# An antibody Fv against a Micrococcales response regulator

Our target was a response regulator transcription factor from Micrococcales, possibly just one domain of it. The site combined charged helical surfaces with loops bearing hydrophobic side chains.

Target sequence: MARSRFRWAQALLGAGDRNAAEIEAAQALEEAEAMGAAPLAEAVRALGRRGRLDLPGVRRSTTAVLTEREEEVLLLVAQGLTNRQIGERLFISGKTVSVHVSNVLAKLGASGRAEAVSLAHQRGLLEV

Starting antibody Fv: VH: QVQLVQSGAEVKKTGSSVKVSCKASGYNINSRAMHWVRQAPGQALEWMGHFRAFLDIAKYNDKFKGRVTLTVDRSMSTAYMELSSLRSEDTAMYYCKTKIFHDDYWGQGTMVTVSS VL: DIVMTQSPDSLAVSLGERATINCKSSQSLYDSIDKVNDLTWYQQKPGQPPKLLIYWASRRASGVPDRFSGSGSGTDFTLTISSLQAEDVAVYYCQNSLTEPYTFGQGTKVEIK

Backbone model:
């Protein structure tokens, strides 16, 4: 049942029916978790992220998805670079980097840089 | 040095699917979005979508009406573009590309020919 | 979607003369956070992938000769080749780099007169 629902959710998403894909993926995830099928559950979660589906027990980045620049800034923050060093790499000011960091913190619900990096790891966003 | 190497040319029938690979080396494929761009013979460039492996998120050009699926296999450092329900107008050169800081890197292109 | 319109469609210029290509976007390409215009110029020669020339409307990419320059802001942009060389024969594209879909102009073919 769970594998069949997952394949159906994939087909629905490919056909552009996001709402139906979300329903089927949510049911597939619940079934996979209930039977302890971890690889299948991870496949369903990846489908949800790829298709921007709102799945039960999976935190999704709703309207607050990181921009490509914010993603780039977060990766450089995770490497230990200061705002000045990031600005030198990206040819933007340290003040502009601070705006991007602030937006990243807000979008991730983080109180500071260290928490932002930790939350990104917890959510699988960095997967280094 | 950064390099993107794409799979070989494909000849496909209408109604089938094609999956083009793009193997990345010289950088971490997770650190940048991978974009896919196509160009029909004698025509302009057309952006198809991108996959942001860092966030595991795809964004697509709505012109393709859900026929495009973009994925990344991180263990193989390879991006994939799958185009389904092929039509003759899908005959084009397909490119992967990425941007690292202010430098662009393009794959060599994959010619996909769709015939009836 | 942001529509990118180039003019002219083709251009013939004598060696050493100035070539000018215009690009107009249907919406502003100004990024108020980075304070740049997210307009990109590409050069494409037959059988090759596109090559980056200009980013942020006016910044030359690494290795691009000084004869290439970009200008403009908001919705109106210009690529200028100050002294056309034989190796500059190509098709030139502008691209919206601000928001998805990252649409391209239709291209401008530059030839030697």
């Amino acid at each position: 049942m769970a594998r069949s629902r997952f394949r159906w959710a994939q087909a629905l998403l490919g056909a552009g029916d996001r709402n139906a894909a979300e329903i089927e993926a949510a049911q597939a995830l619940e079934e996979a978790e209930a039977m302890g099928a971890a690889p299948l559950a991870e496949a369903v979660r990846a489908l949800g992220r790829r298709g921007r589906l709102d799945l039960p027990g999976v935190r999704r980045s709703t309207t607050a998805v990181l921009t490509e620049r914010e993603e780039e800034v977060l990766l450089l923050v995770a490497q230990g670079l200061t705002n000045r060093q990031i600005g030198e790499r990206l040819f933007i000011s340290g003040k502009t980097v601070s705006v991007h960091v602030s937006n990243v913190l807000a979008k991730l619900g983080a109180s500071g840089r260290a928490e932002a990096v930790s939350l990104a790891h917890q959510r699988g966003l960095l997967e280094v | 040095q950064v390099q993107l190497v794409q799979s070989g040319a494909e000849v496909k029938k209408t109604g089938s699917s094609v999956k083009v690979s793009c193997k990345a080396s010289g950088y971490n494929i997770n650190s940048r979005a991978m974009h896919w761009v196509r160009q029909a013979p004698g025509q302009a460039l057309e952006w198809m979508g991108h996959f942001r492996a860092f966030l595991d998120i795809a964004k697509y050009n709505d012109k393709f009406k859900g026929r495009v699926t973009l994925t990344v296999d991180r263990s193989m450092s390879t991006a994939y573009m799958e185009l389904s329900s092929l039509r003759s107008e899908d005959t084009a050169m397909y490119y992967c590309k990425t941007k690292i800081f202010h430098d662009d890197y393009w794959g060599q292109g994959t010619m996909v020919t769709v015939s009836s | 979607d942001i529509v990118m319109t180039q003019s002219p469609d083709s251009l013939a210029v004598s060696l050493g003369e100035r070539a000018t290509i215009n690009c107009k976007s249907s919406q502003s390409l100004y990024d108020s956070i980075d304070k740049v215009n997210d307009l990109t110029w590409y050069q494409q020669k037959p059988g090759q992938p596109p090559k980056l020339l200009i980013y942020w409307a006016s910044r030359r990419a690494s290795g691009v000769p000084d004869r290439f320059s970009g200008s403009g802001s908001g919705t109106d942009f210009t690529l200028t080749i100050s002294s056309l060389q034989a190796e500059d024969v190509a098709v030139y594209y502008c691209q919206n780099s601000l928001t998805e879909p990252y649409t391209f102009g239709q291209g401008t073919k530059v030839e030697i007169k």

All structures and binding effects here were computed, and none was tested experimentally. Numbering runs sequentially along each chain. Antibody residues carry HC or LC, for heavy or light chain, and all others belong to the target. Each candidate was built on and compared with the incumbent, the best design so far.

## The HC loops and the LC contact with Arg69

We began with HC L55Q, in CDR-H2, where leucine lay against Leu66, Glu71 and Leu125. The candidate was predicted to bind more strongly than the starting design and became the incumbent. In a shifted pose, glutamine touched Val65 and hydrogen-bonded to the Leu66 backbone, which probably suited an amide better than a hydrocarbon.

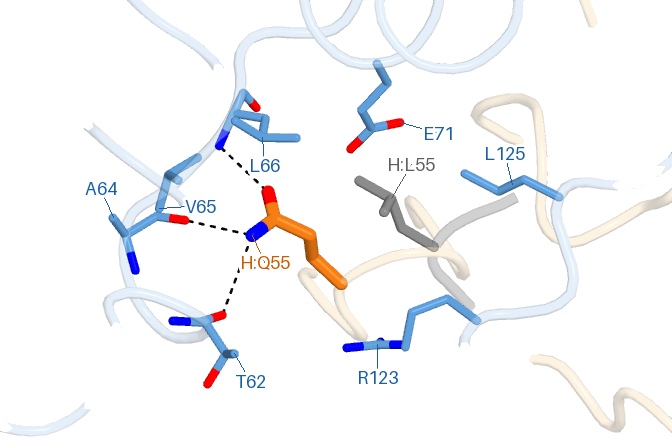
HC L55Q is shown near Val65, Leu66 and Glu71, with the old side chain gray, the new one orange and target residues blue. Throughout, dashed lines are the polar contacts of just the one model drawn; the discussion ignores those that don't recur across predictions.

In HC G26R+F54L, the glycine had no steady contact, while the phenylalanine nestled among Leu66, Glu71, Leu74, Arg123 and Leu125. This pair performed worse in the prediction. The pose moved, arginine found no partner, and leucine kept only Glu71 and Leu125. Losing the ring may have underfilled that patch, though neither replacement was tried alone.

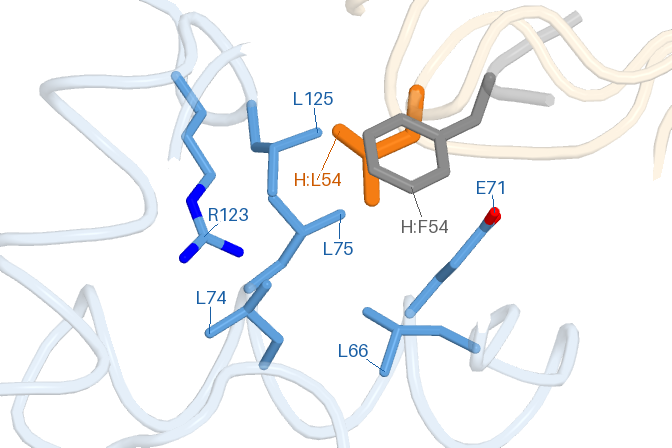
HC F54L is shown with Leu66, Glu71, Leu74 and Leu125.

LC D34N changed a CDR-L1 aspartate that formed a salt bridge with Arg69, touched Ile92 and hydrogen-bonded to His100. Predicted binding was severely impaired. Asparagine retained only the His100 bond. Since the two side chains are similar in shape, the missing charge was the likely cause.

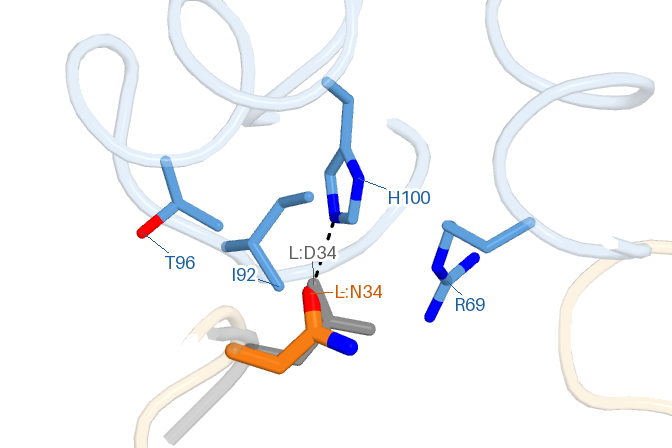
LC D34N is shown with Arg69, Ile92 and His100.

HC R52W replaced a CDR-H2 arginine that paired with Glu71 and bonded to the backbone of Leu66 and Thr67. The computed verdict was weaker binding. Tryptophan rested against Val65, Leu66 and Glu68 without those bonds, suggesting that bulk could not substitute for polar contact.

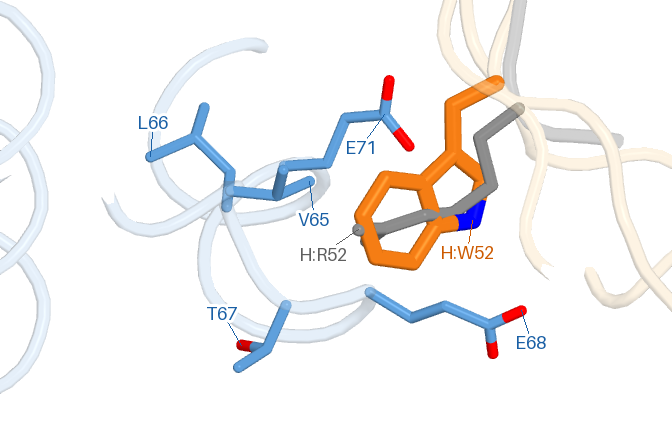
HC R52W is shown with Leu66, Thr67, Glu68 and Glu71.

HC Q55F revisited the glutamine that touched Val65 and bonded to the Leu66 backbone. This candidate was predicted to bind less strongly than the incumbent. Phenylalanine touched both residues but, like the original leucine, offered no side-chain hydrogen bond. HC Lys99 also approached Arg69, possibly adding repulsion.

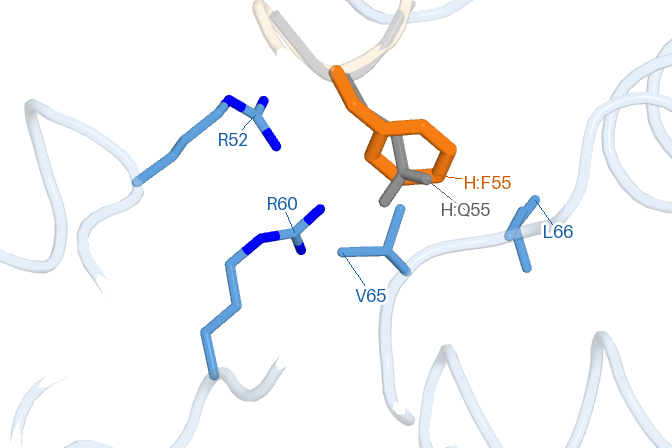
HC Q55F is shown near Val65 and Leu66, with the old binder laid onto the new pose.

LC D34L+W56E replaced both the aspartate paired with Arg69 and a CDR-L2 tryptophan lying against Phe91 and Ile92. In the modelling it performed far worse. Its pose was too uncertain to read contacts from, so lost charge pairing and lost aromatic packing remained only plausible explanations.

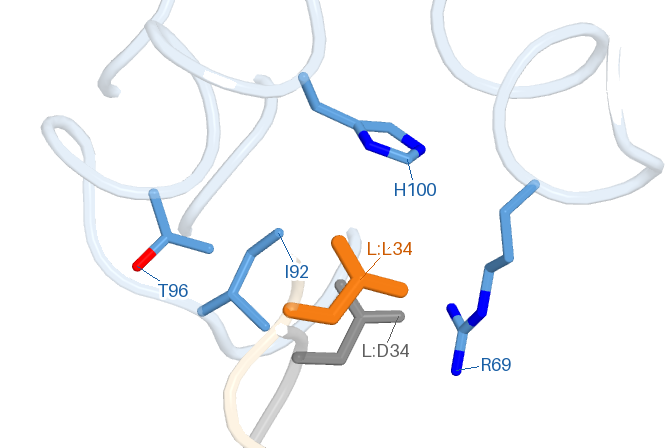
LC D34L is shown with Arg69, Ile92 and His100.

## CDR-H3 and the LC around Phe91

In HC A33L+F101L, the CDR-H1 alanine grazed Glu68, while the CDR-H3 phenylalanine spanned Glu72, Leu76, Arg89 and Leu90. Carrying both replacements, the antibody had impaired predicted binding. HC Leu33 settled against Glu68, but HC Leu101 kept only a backbone bond to Glu72. The ring's lost packing may have mattered, although the effects were not separated.

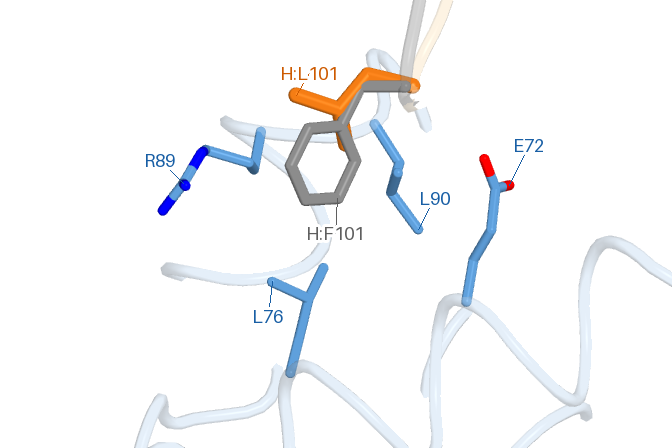
HC F101L is shown with Glu72, Leu76, Arg89 and Leu90.

LC D34S returned to the aspartate between Arg69, Ile92 and His100. The prediction was greatly weakened binding. Serine, like asparagine, preserved the His100 bond without the salt bridge, again pointing to charge.

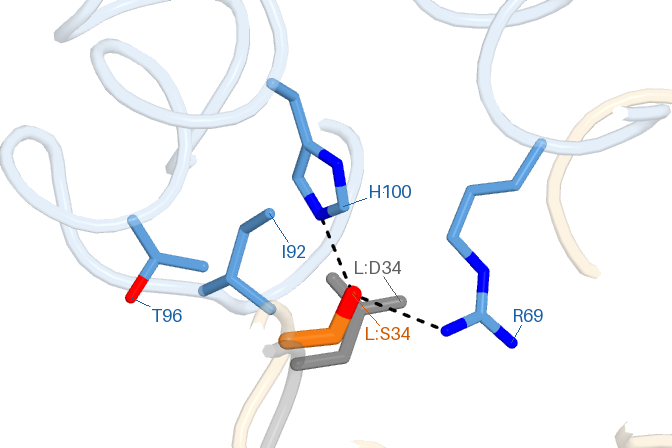
LC D34S is shown with Arg69, Ile92 and His100.

LC Y55H altered a framework tyrosine that just brushed Phe91. The candidate was predicted to bind about as strongly as the incumbent, which stayed. Histidine made no lasting contact, and LC Trp56 lost touch with Ile92, so both contacts seemed peripheral.

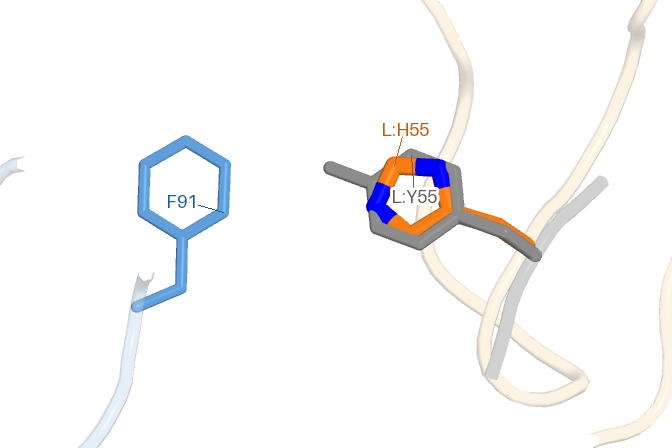
LC Y55H is shown beside Phe91.

HC H102F replaced a CDR-H3 histidine that bonded to the Leu90 backbone and touched Phe91. It performed better in the prediction and was carried forward. Phenylalanine lay against both Leu90 and Phe91. A nonpolar ring apparently suited this hydrophobic patch enough to offset losing the histidine's bond and that between HC Phe101 and Glu72.

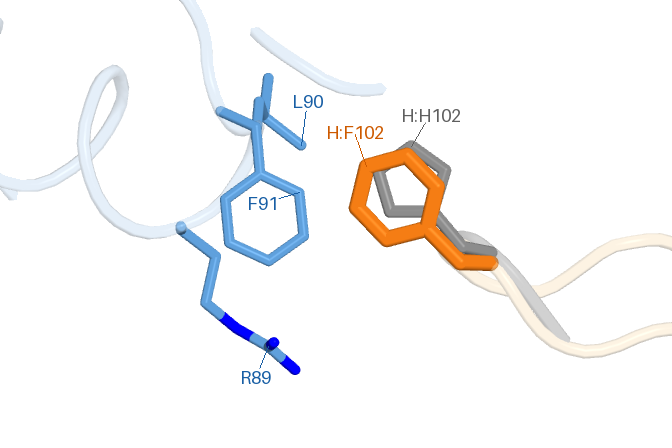
HC H102F is shown near Leu90 and Phe91, with the old binder laid onto the new pose.

## The HC loops facing Leu125 and Val65

HC N30I changed a CDR-H1 asparagine bonded to the backbone of Arg123 and Gly124. Predicted binding was essentially unchanged, and the incumbent stayed. Isoleucine leaned on Gly124 and Leu125, while framework HC Arg74 paired with Glu127, perhaps making an even trade.

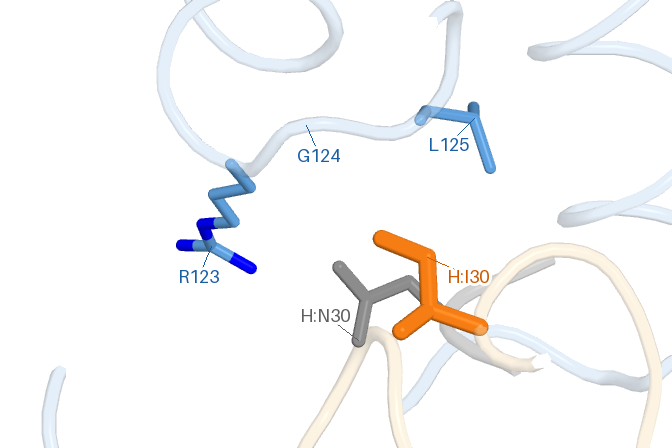
HC N30I is shown with Arg123, Gly124 and Leu125.

HC N30I+R52Q repeated that change and also replaced the arginine that engaged Leu66, Thr67 and Glu71. The computed verdict was improved binding, and both replacements were kept. The pose shifted, with HC Ile30 against Leu125 and HC Gln52 touching Val65 and hydrogen-bonding to Glu71.

Because HC N30I alone had made little difference, glutamine probably drove the gain, at least in this pairing. Recall that tryptophan had given up the polar bonds here. Glutamine kept a link to Glu71, suggesting that hydrogen bonding mattered more than positive charge.

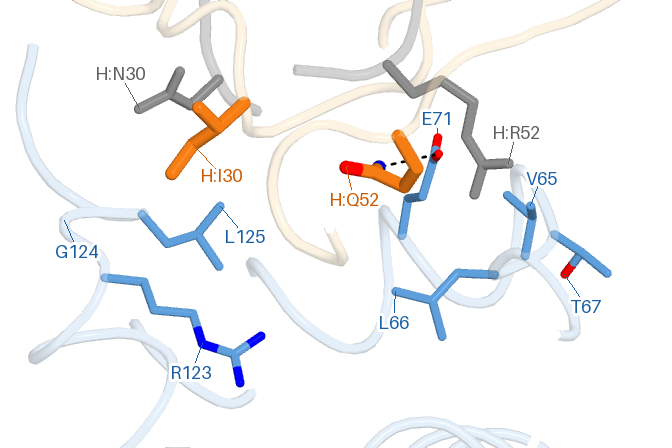
HC N30I+R52Q is shown with Val65, Glu71 and Leu125.

HC I57Y replaced a CDR-H2 isoleucine resting on Thr63 and Val65. The candidate was predicted to bind more strongly and became the incumbent. Tyrosine touched only Val65, which hardly explained the gain. The benefit may have been indirect: amid contacts lost elsewhere, HC Ala33 and HC His35 met Glu68, and HC Gln52 bonded to the Leu66 backbone.

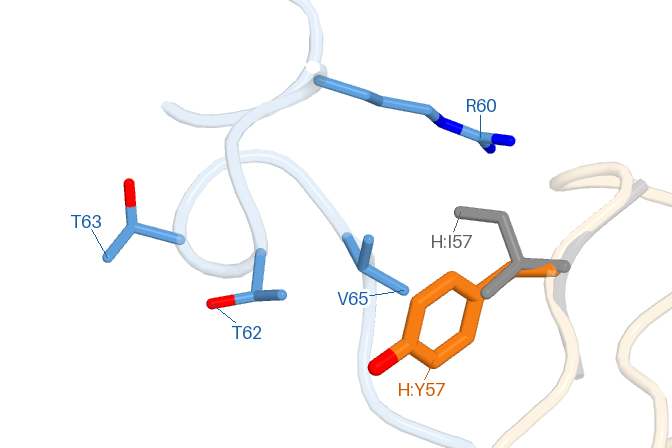
HC I57Y is shown with Thr63 and Val65.

## The helix bearing Arg69 and Glu72

LC D34Y put a ring in place of the aspartate contacting Arg69, Ile92 and His100. It performed worse than the incumbent in the modelling. Tyrosine lay against the same residues without the polar bonds. LC Asp31 and LC Asp38 now paired with Arg69, perhaps explaining why the loss was milder than with asparagine or serine.

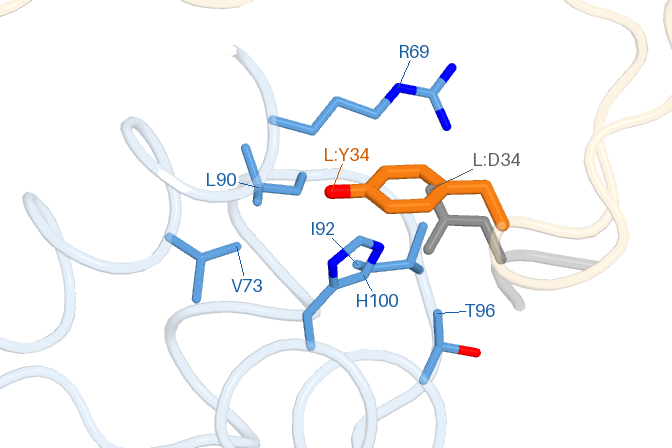
LC D34Y is shown with Arg69, Ile92 and His100.

In HC S31L+R32Y, within CDR-H1, the serine skimmed Glu71, Leu75 and Leu125, and the arginine formed a salt bridge with Glu72. With this pair, predicted binding was impaired. Leucine reached Leu125 and tyrosine met Leu75, while HC Lys99 took over Glu72. However, HC Ile30 lost Leu125, and HC Asn28 lost bonds to the target backbone. The new packing may have displaced better contacts, but neither replacement could be singled out.

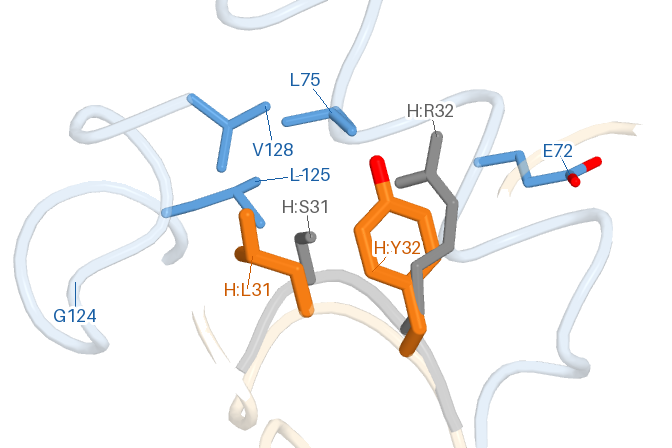
HC S31L+R32Y is shown with Glu72, Leu75 and Leu125.

## The whole interface

The best design carried HC N30I+R52Q+L55Q+I57Y+H102F with an unchanged LC. It was predicted to bind far better than the start, with a confidently modelled interface.

Final sequence: VH: QVQLVQSGAEVKKTGSSVKVSCKASGYNIISRAMHWVRQAPGQALEWMGHFQAFQDYAKYNDKFKGRVTLTVDRSMSTAYMELSSLRSEDTAMYYCKTKIFFDDYWGQGTMVTVSS VL: DIVMTQSPDSLAVSLGERATINCKSSQSLYDSIDKVNDLTWYQQKPGQPPKLLIYWASRRASGVPDRFSGSGSGTDFTLTISSLQAEDVAVYYCQNSLTEPYTFGQGTKVEIK

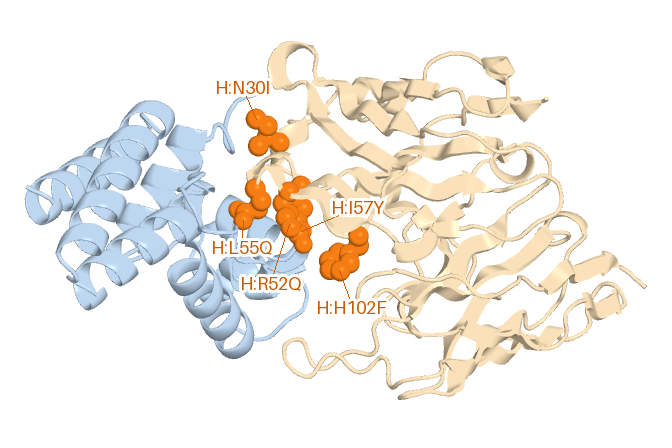
The final complex is shown with the target pale blue, the binder pale orange and side chains that differ from the start as orange spheres.

So what did this target want? The predictions most clearly favored a negative charge at LC 34, facing Arg69 and His100. They favored phenylalanine at HC 102, against Leu90 and Phe91, and tyrosine at HC 57, beside Val65. Glutamine suited HC 52 and HC 55, along the stretch from Val65 to Glu71, although the HC Gln55 hydrogen bond was absent from the final model. HC 30 tolerated either asparagine or isoleucine.

On the weaker evidence of paired replacements, the predictions also favored keeping HC Phe54 and HC Phe101 on their largely hydrophobic patches, and HC Arg32 opposite Glu72. They argued against large aromatic rings at HC 52 and HC 55 and, above all, against neutralizing LC Asp34.